# A minibinder for ribosomal protein eS19A, mutation by mutation

The surface this binder covers on small ribosomal subunit protein eS19A, from *Schizosaccharomyces pombe*, combines arginine-rich helices, a hydrophobic patch of tryptophan and valine, and loops with exposed backbone. The 90-residue minibinder meets it mainly through two helices and a loop.

Target: MAGVSVKDVDAQKFITAYAAFLKRSGKMTTPQWIDIVKTGTHKELAPYDPDWYYVRAAAIARHIYLRKQVGVGRLCKVYGGSVNRGMRPSHHRDGSGSVQRKVVQSLEKIGVLEKSDNGGRRISQQGQRDLDRIAYSLLEEESE

Starting binder: GEEEEEEAAEQLLVDKIIFEMYKKQIAEIRRLVEREKRKNGGRLSRKYKRRAKSAVKSLLAQAREAMYSEDLVEEVKARLEKLVAVIDAQ

Co-folded model of the target and the binder:
Amino acid sequence: MAGVSVKDVDAQKFITAYAAFLKRSGKMTTPQWIDIVKTGTHKELAPYDPDWYYVRAAAIARHIYLRKQVGVGRLCKVYGGSVNRGMRPSHHRDGSGSVQRKVVQSLEKIGVLEKSDNGGRRISQQGQRDLDRIAYSLLEEESE
Amino acid sequence: GEEEEEEAAEQLLVDKIIFEMYKKQIAEIRRLVEREKRKNGGRLSRKYKRRAKSAVKSLLAQAREAMYSEDLVEEVKARLEKLVAVIDAQ
């Protein structure tokens, strides 16, 4: 187990695996229970599980893990939002809610992220153990 | 600089992962629509068509929230337009 780190694993494989873990755990609430109710009224068109939300959550957690600590402004820049003005089309100003903020809040609620003393966010001890476990599993599978 | 390029690449990677999820969801809805047609002699009820189209609209709205790449959103839209054609086919 020595030397195994999240950075040693392919990013796509890690994000996909951790997103699946977050979904299976059932601890993470999605922001729109109304969408679940709407899709639940028509069984044959199966509820549209917000899997993309878990993917965003896994990506943000991985990003913060690798950078040790990430400031609030940098989180907004990395994951969209209006602070990165120069590269976006103008219609972006009609932007909806801040998915990134909700994802960070969800990860804090389940104990994966915690507030840093300097502001911003870092991976908690529990979060680090969770992500390391996922990384270890993936590397073990690759060595088969 | 280099840092911004890495962050943009990470963003695109995440968008591609999400895009693949929408491709699978669209294919599943198409499968359900085709199965429903087989059960009903090649036809869909007006009520079923309306519900399926509502699901299509919901997926497009979600994809626009989920991804930042305009190219990938347009690809989802194109696939959903093809699905609408299947829903409306006799």

Structures and outcomes alike are computed, with a prediction rather than an assay deciding each comparison. Each round is compared with the reference, the best design so far. Mutated residues belong to the binder, and the residues they contact belong to the target.

## Q11→E + D15→E + R51→L + E70→P

Q11 hydrogen-bonds to R56, D15 forms a salt bridge with it, R51 touches H42, and E70 has no steady partner. Does this variant bind more tightly or more loosely?

Neither, the prediction says, so the start remains the reference. E11 and E15 both pair with R56, and L51 meets T39 and H42, which may simply preserve the old roles.

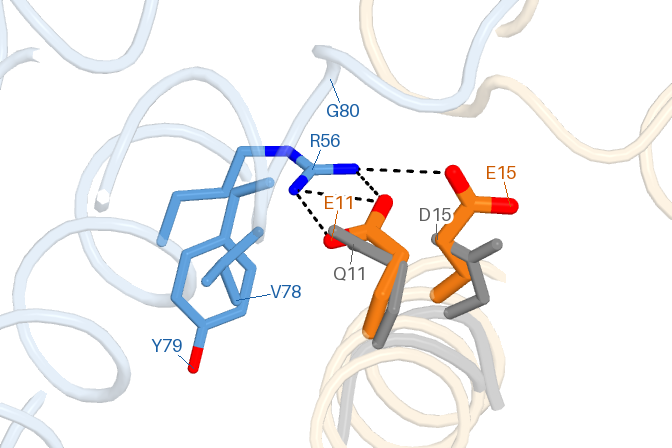
Q11→E + D15→E near target R56 and Y79, with old side chains gray, new ones orange and target residues blue. Each close-up shows one of several predicted models, with close polar atoms joined by dashes; the description keeps to bonds found in a majority of the models.

## E65→M

E65 only grazes V99. Does methionine make a better or a worse binder?

A better one, as modelled, and it becomes the reference. M65 lies against W33 and W52, whose rings probably suit a flexible, nonpolar side chain better than a charged one.

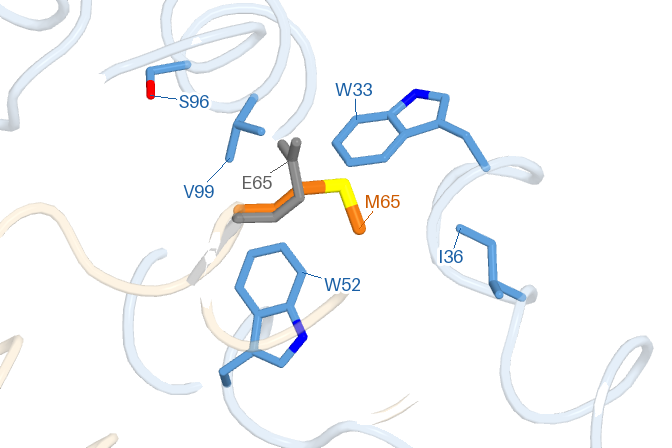
E65→M near target W33, W52 and V99.

## E3→Y + E6→W + E10→F + Q11→Y

E3 pairs with R74, and E10 with R62, H63 and Y79, while E6 and Q11 skim the target. Are aromatics here a good idea or a bad one?

Bad: predicted binding drops sharply. All the rings find contacts, including F10 with A59 and H63, but these apparently cannot replace salt bridges on such a basic surface.

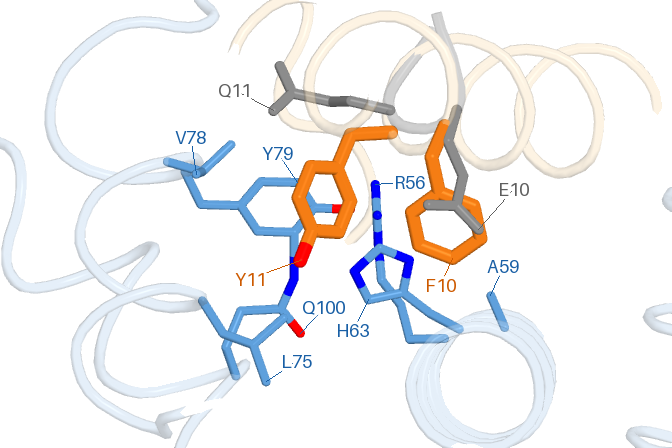
E10→F + Q11→Y near target A59, H63, V78 and Y79.

## L13→E + R51→L + Y68→A + E70→P

L13 covers A11 and Q12, R51 touches H42, Y68 lies among R56, Y79 and G80, and E70 meets H92. What effect is expected?

Binding is expected to diminish. E13 and P70 lack steady contacts, A68 reaches only G81, and L51 adds T41. Lost packing may be responsible, though no mutation is isolated.

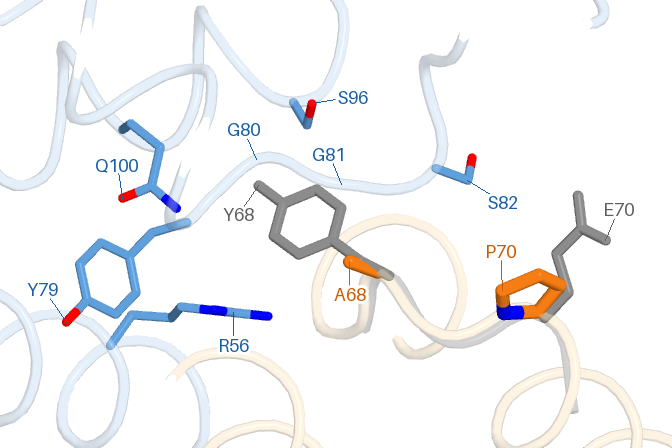
Y68→A + E70→P near target R56, Y79 and G81.

## E3→D + Q25→L + S54→T + Q62→V

E3 pairs with R74, Q25 rests on target Y48, and S54 and Q62 make glancing contacts. Is binding tighter or looser?

Slightly looser, by prediction. D3 pairs with R67 and R74, and V62 meets V37 and W52. Binder M65 loses W52, however, which may offset those gains.

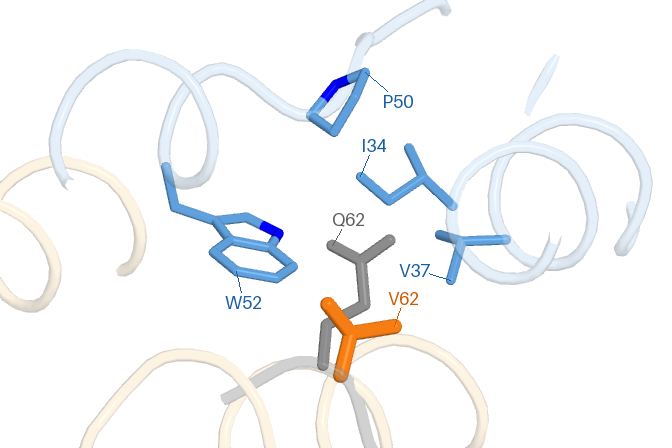
Q62→V near target V37 and W52.

## I17→M + S54→Q + Q62→V + Y68→H

I17 touches Q12, I15 and V55, Y68 bonds to the Y79 backbone, and S54 and Q62 are scarcely engaged. Is this binder better or worse?

Neither; it is computed to be comparable, and the reference stays. M17 adds T16, V62 meets V37 and W52, and H68 loses Y79 but gains R93. Gains and losses may cancel.

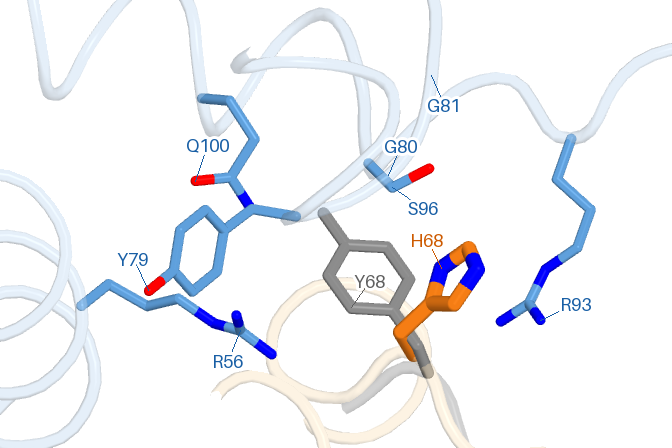
Y68→H near target Y79, G80 and R93.

## L13→S + I17→Y + Y68→L + E70→T

L13 and I17 flank Q12, Y68 leans on R56 and Y79, and E70 touches H92. Good idea or bad?

Bad, with a large fall in predicted binding. S13 and L68 hardly reach the target, Y17 loses I15, and the binder shifts. A hydrogen bond from T70 to R93 seems poor compensation for the lost packing.

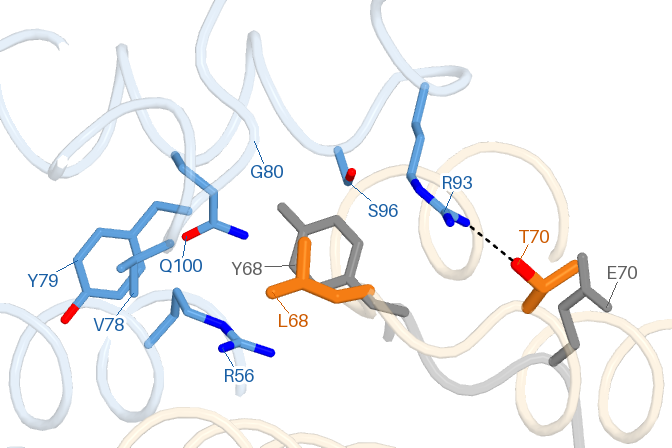
Y68→L + E70→T near target R56, Y79 and R93.

## Q11→Y + R51→D + M65→E + D71→E

Q11 brushes K77 and V78, R51 touches H42, M65 contacts W33 and W52, and D71 has no steady partner. What should happen to binding?

It is expected to weaken. Y11 bonds to the backbone from Y79 to G81, and binder D51 touches T41, but the binder shifts and E65 loses W52. Giving up methionine plausibly contributes.

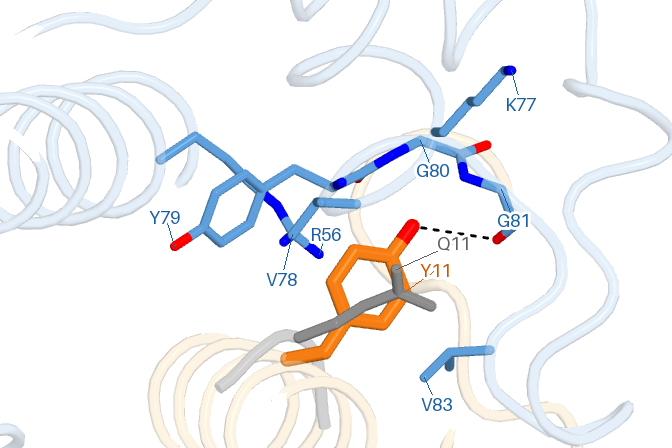
Q11→Y near target Y79, G80, G81 and V83.

## M21→L + E28→R + K47→E + R51→D

M21 touches target D51 and V55, R51 touches H42, and E28 and K47 lack steady contacts. Tighter or looser?

Slightly tighter in the model, making this the reference. Binder D51 hydrogen-bonds along the G40–H42 backbone, E47 to T41, and R28 to the E44 and A46 backbone, while L21 meets W52. Aspartate suits backbone amides and arginine suits carbonyls, which may explain the gain.

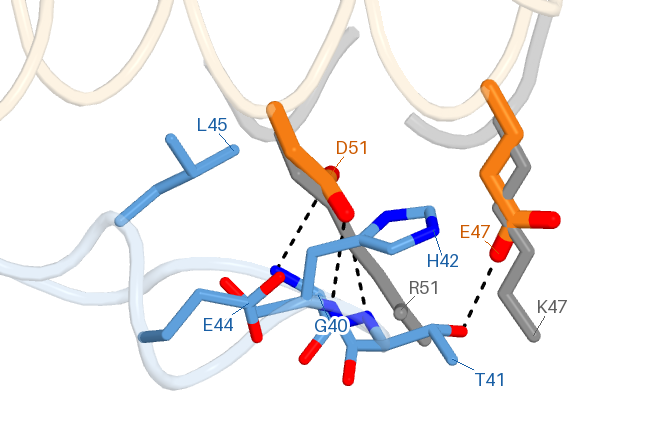
R51→D + K47→E near target G40, T41 and H42.

## E10→S + Q25→M + D51→Q + A66→L

E10 bonds to H63 and Y79, Q25 to target Y48, and binder D51 to the G40–H42 loop; A66 touches W52. Does a better or a worse binder result?

A far worse one is predicted. S10 keeps only Y79, M25 moves to D49, Q51 merely touches T41, and L66 retains W52. The lost hydrogen bonds are a likely cause.

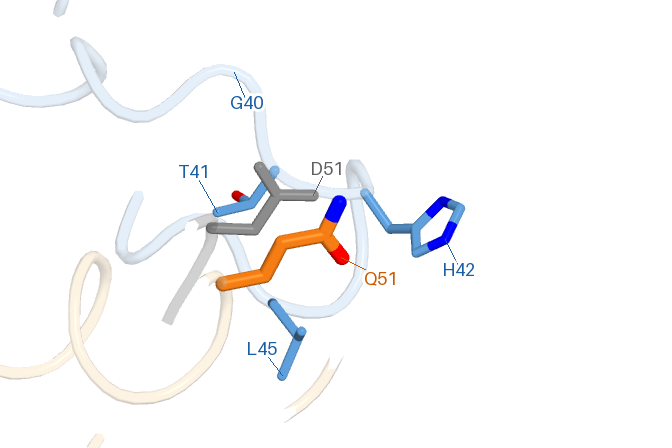
D51→Q near target G40, T41 and H42.

## E2→G + Y22→F + S54→L + K82→A

Y22 hydrogen-bonds to W52 and S54 to the K38 backbone, while E2 and K82 have no steady partners. Is replacing them a good idea?

Yes, predicted affinity rises, and this becomes the reference. F22 still lies against W52, now bonded to binder Q62, and L54 only grazes K38. The contacts do not clearly explain the gain.

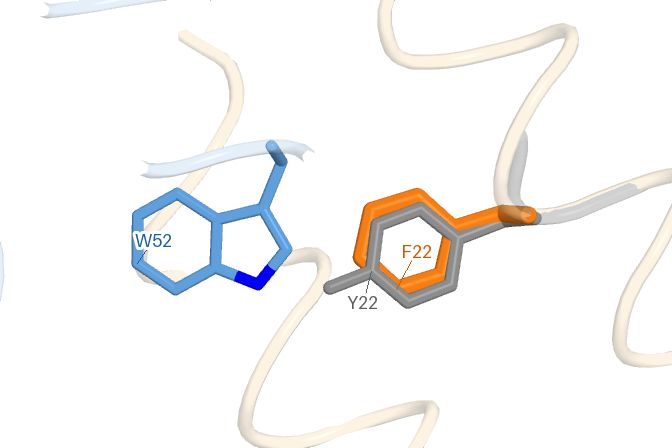
Y22→F beside target W52.

## E3→D + I18→Q + Q25→F + Y48→S

E3 pairs with R67, I18 sits among W52, V55 and R56, Q25 touches target Y48, and the binder's own Y48 covers H42 and L45. What is the expected effect?

Weaker binding is expected. The binder shifts, Q18 loses R56, and S48 nearly disengages, though D3 and F25 gain partners. A polar group in the hydrophobic patch may be costly.

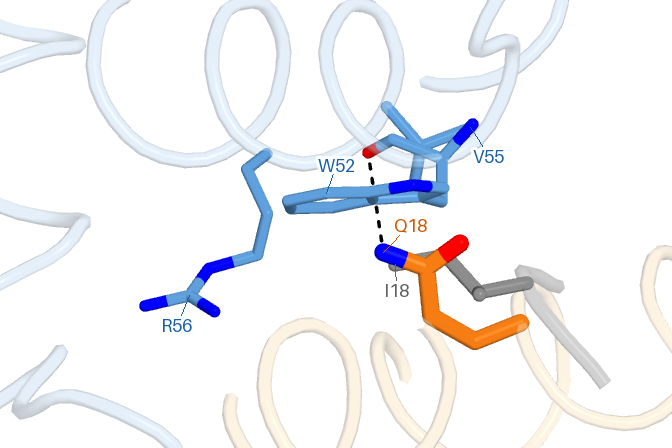
I18→Q near target W52, V55 and R56.

## Q11→E

Q11 bonds to the V78 backbone. Does glutamate bind more tightly or more loosely?

Neither; it is predicted to bind about as well, and is not kept. E11 bonds to the G81 backbone instead, apparently an even trade.

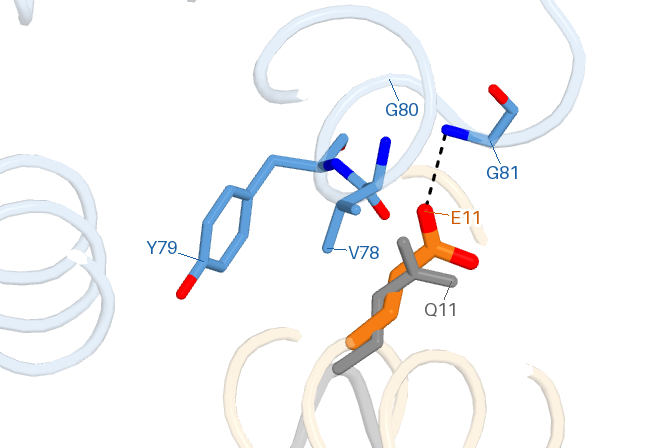
Q11→E near target V78 and G81.

## L21→M + R28→W + E47→Y + S58→F

L21 touches target D51 and W52, R28 bonds to E44 and A46, E47 skims T41 and H42, and S58 meets V37. Better binder or worse?

Comparable, as computed, so the reference stands. W28 loses the backbone bonds, but M21 adds V55 and F58 finds P47, perhaps making up the difference.

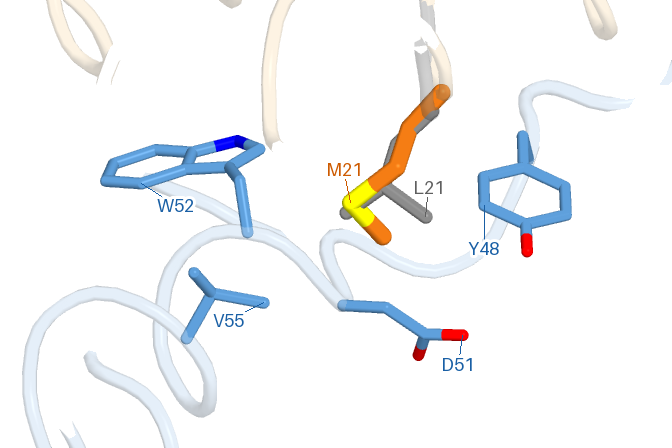
L21→M near target D51, W52 and V55.

## I17→M + S58→F + A61→S + Y68→A

I17 touches Q12, I15 and V55, S58 meets V37, A61 brushes I36, and Y68 bonds to R56, Y79 and Q100. Good idea or bad?

Neither, really: predicted binding holds steady, and nothing is kept. A68 loses those bonds, while M17 adds T16 and F58 spreads over W33, I36, V37 and P47. Either this compensates, or the tyrosine matters less than its contacts suggest.

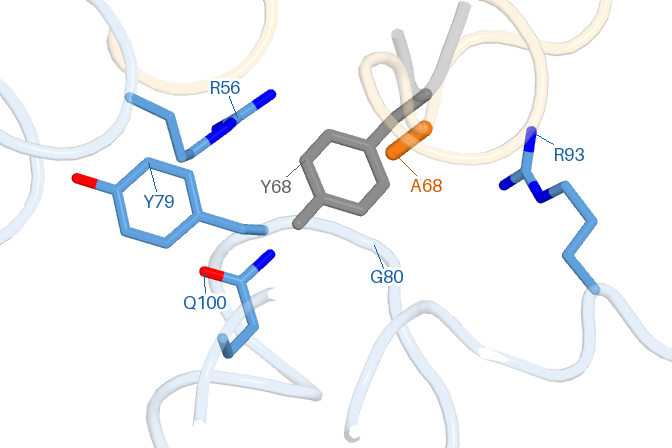
Y68→A near target R56, Y79, G80 and R93.

## Q11→E + I29→V + M65→E + V73→I

Q11 bonds to V78, I29 grazes L45, M65 contacts W33, W52 and V99, and V73 has no steady partner. How should binding change?

No effect is expected, and the reference stays. E65 keeps only W33, while E11 meets Y79 and I73 reaches R93. Methionine's advantage may be offset here, or may depend on its surroundings.

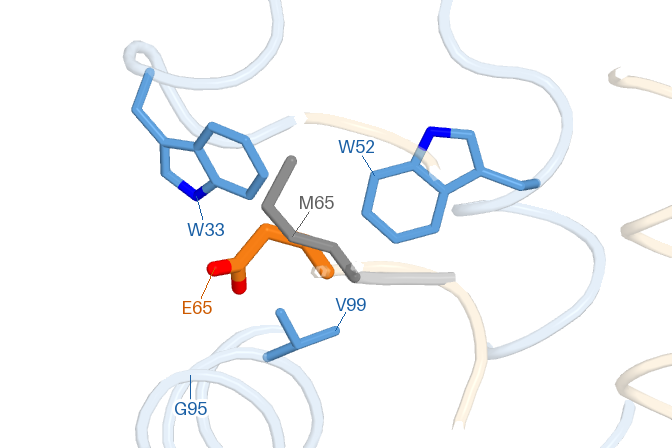
M65→E near target W33, W52 and V99.

## Q62→I

Q62 hydrogen-bonds to W52. Is binding tighter or looser with isoleucine?

Modelled binding is about the same, so glutamine stays. I62 rests against I36 and W52, suggesting that nonpolar contact can stand in for the bond.

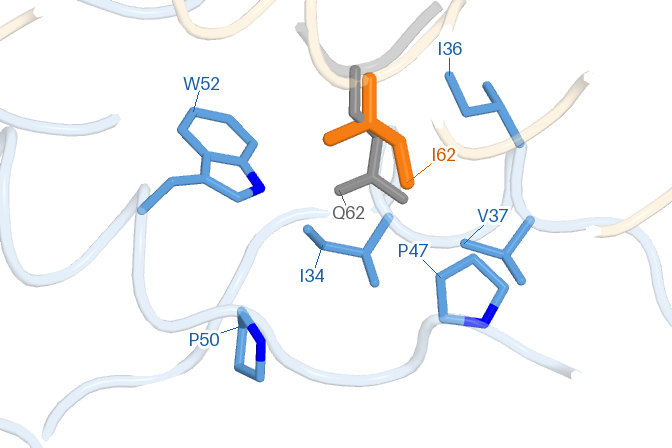
Q62→I near target I36 and W52.

## I18→W + F22→V + I29→M + Y68→Q

I18 touches W52, V55 and R56, F22 adjoins W52, I29 skims L45, and Y68 bonds to R56, Y79 and Q100. Is the binder better or worse?

Far worse, by prediction. W18 keeps only W52, V22 loses steady contact, M29 meets P47, and Q68 turns to R85. A disrupted fit around W52 probably contributes.

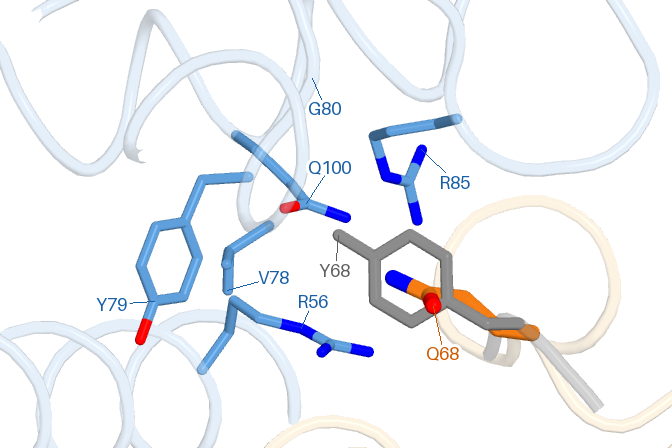
Y68→Q near target R56, Y79 and R85.

## What does this target want from a binder?

The best design, predicted to bind far better than the start, carries E2→G + M21→L + Y22→F + E28→R + K47→E + R51→D + S54→L + E65→M + K82→A.

Final binder: GGEEEEEAAEQLLVDKIIFELFKKQIARIRRLVEREKRKNGGRLSREYKRDAKLAVKSLLAQARMAMYSEDLVEEVKARLEALVAVIDAQ

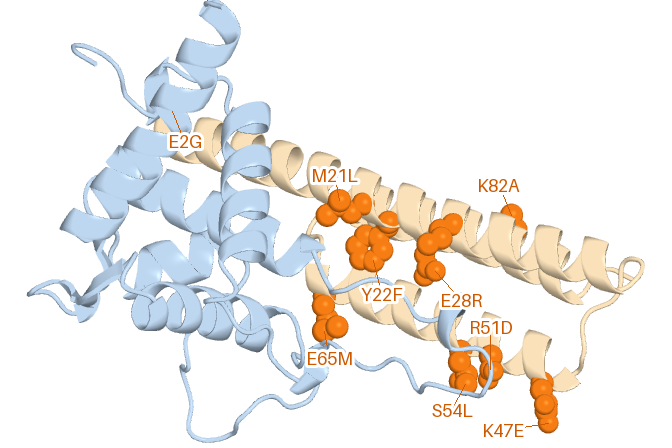
The final complex, with the target pale blue, the binder pale orange and side chains that differ from the start as orange spheres.

The predictions favor a nonpolar center: binder I18, L21, F22 and M65 around target W52, with binder L13 and I17 beside target Q12. Only E65→M shows a benefit in isolation.

Around that center, they favor acids at binder positions 3, 7 and 10, facing target R62, H63, R67 and R74. Binder D51 and R28, which arrive together with other mutations, supply hydrogen bonds to exposed target backbone. Binder position 11 accepts glutamine or glutamate, position 62 accepts glutamine or isoleucine, and Y68 is sometimes replaceable despite its broad contact.

The predictions disfavor combinations that remove the binder's acid at 10, make 13 polar, or put a polar or oversized residue at 18. Variants altering binder E3 or Q25 also rank lower, though all these warnings rest on grouped mutations.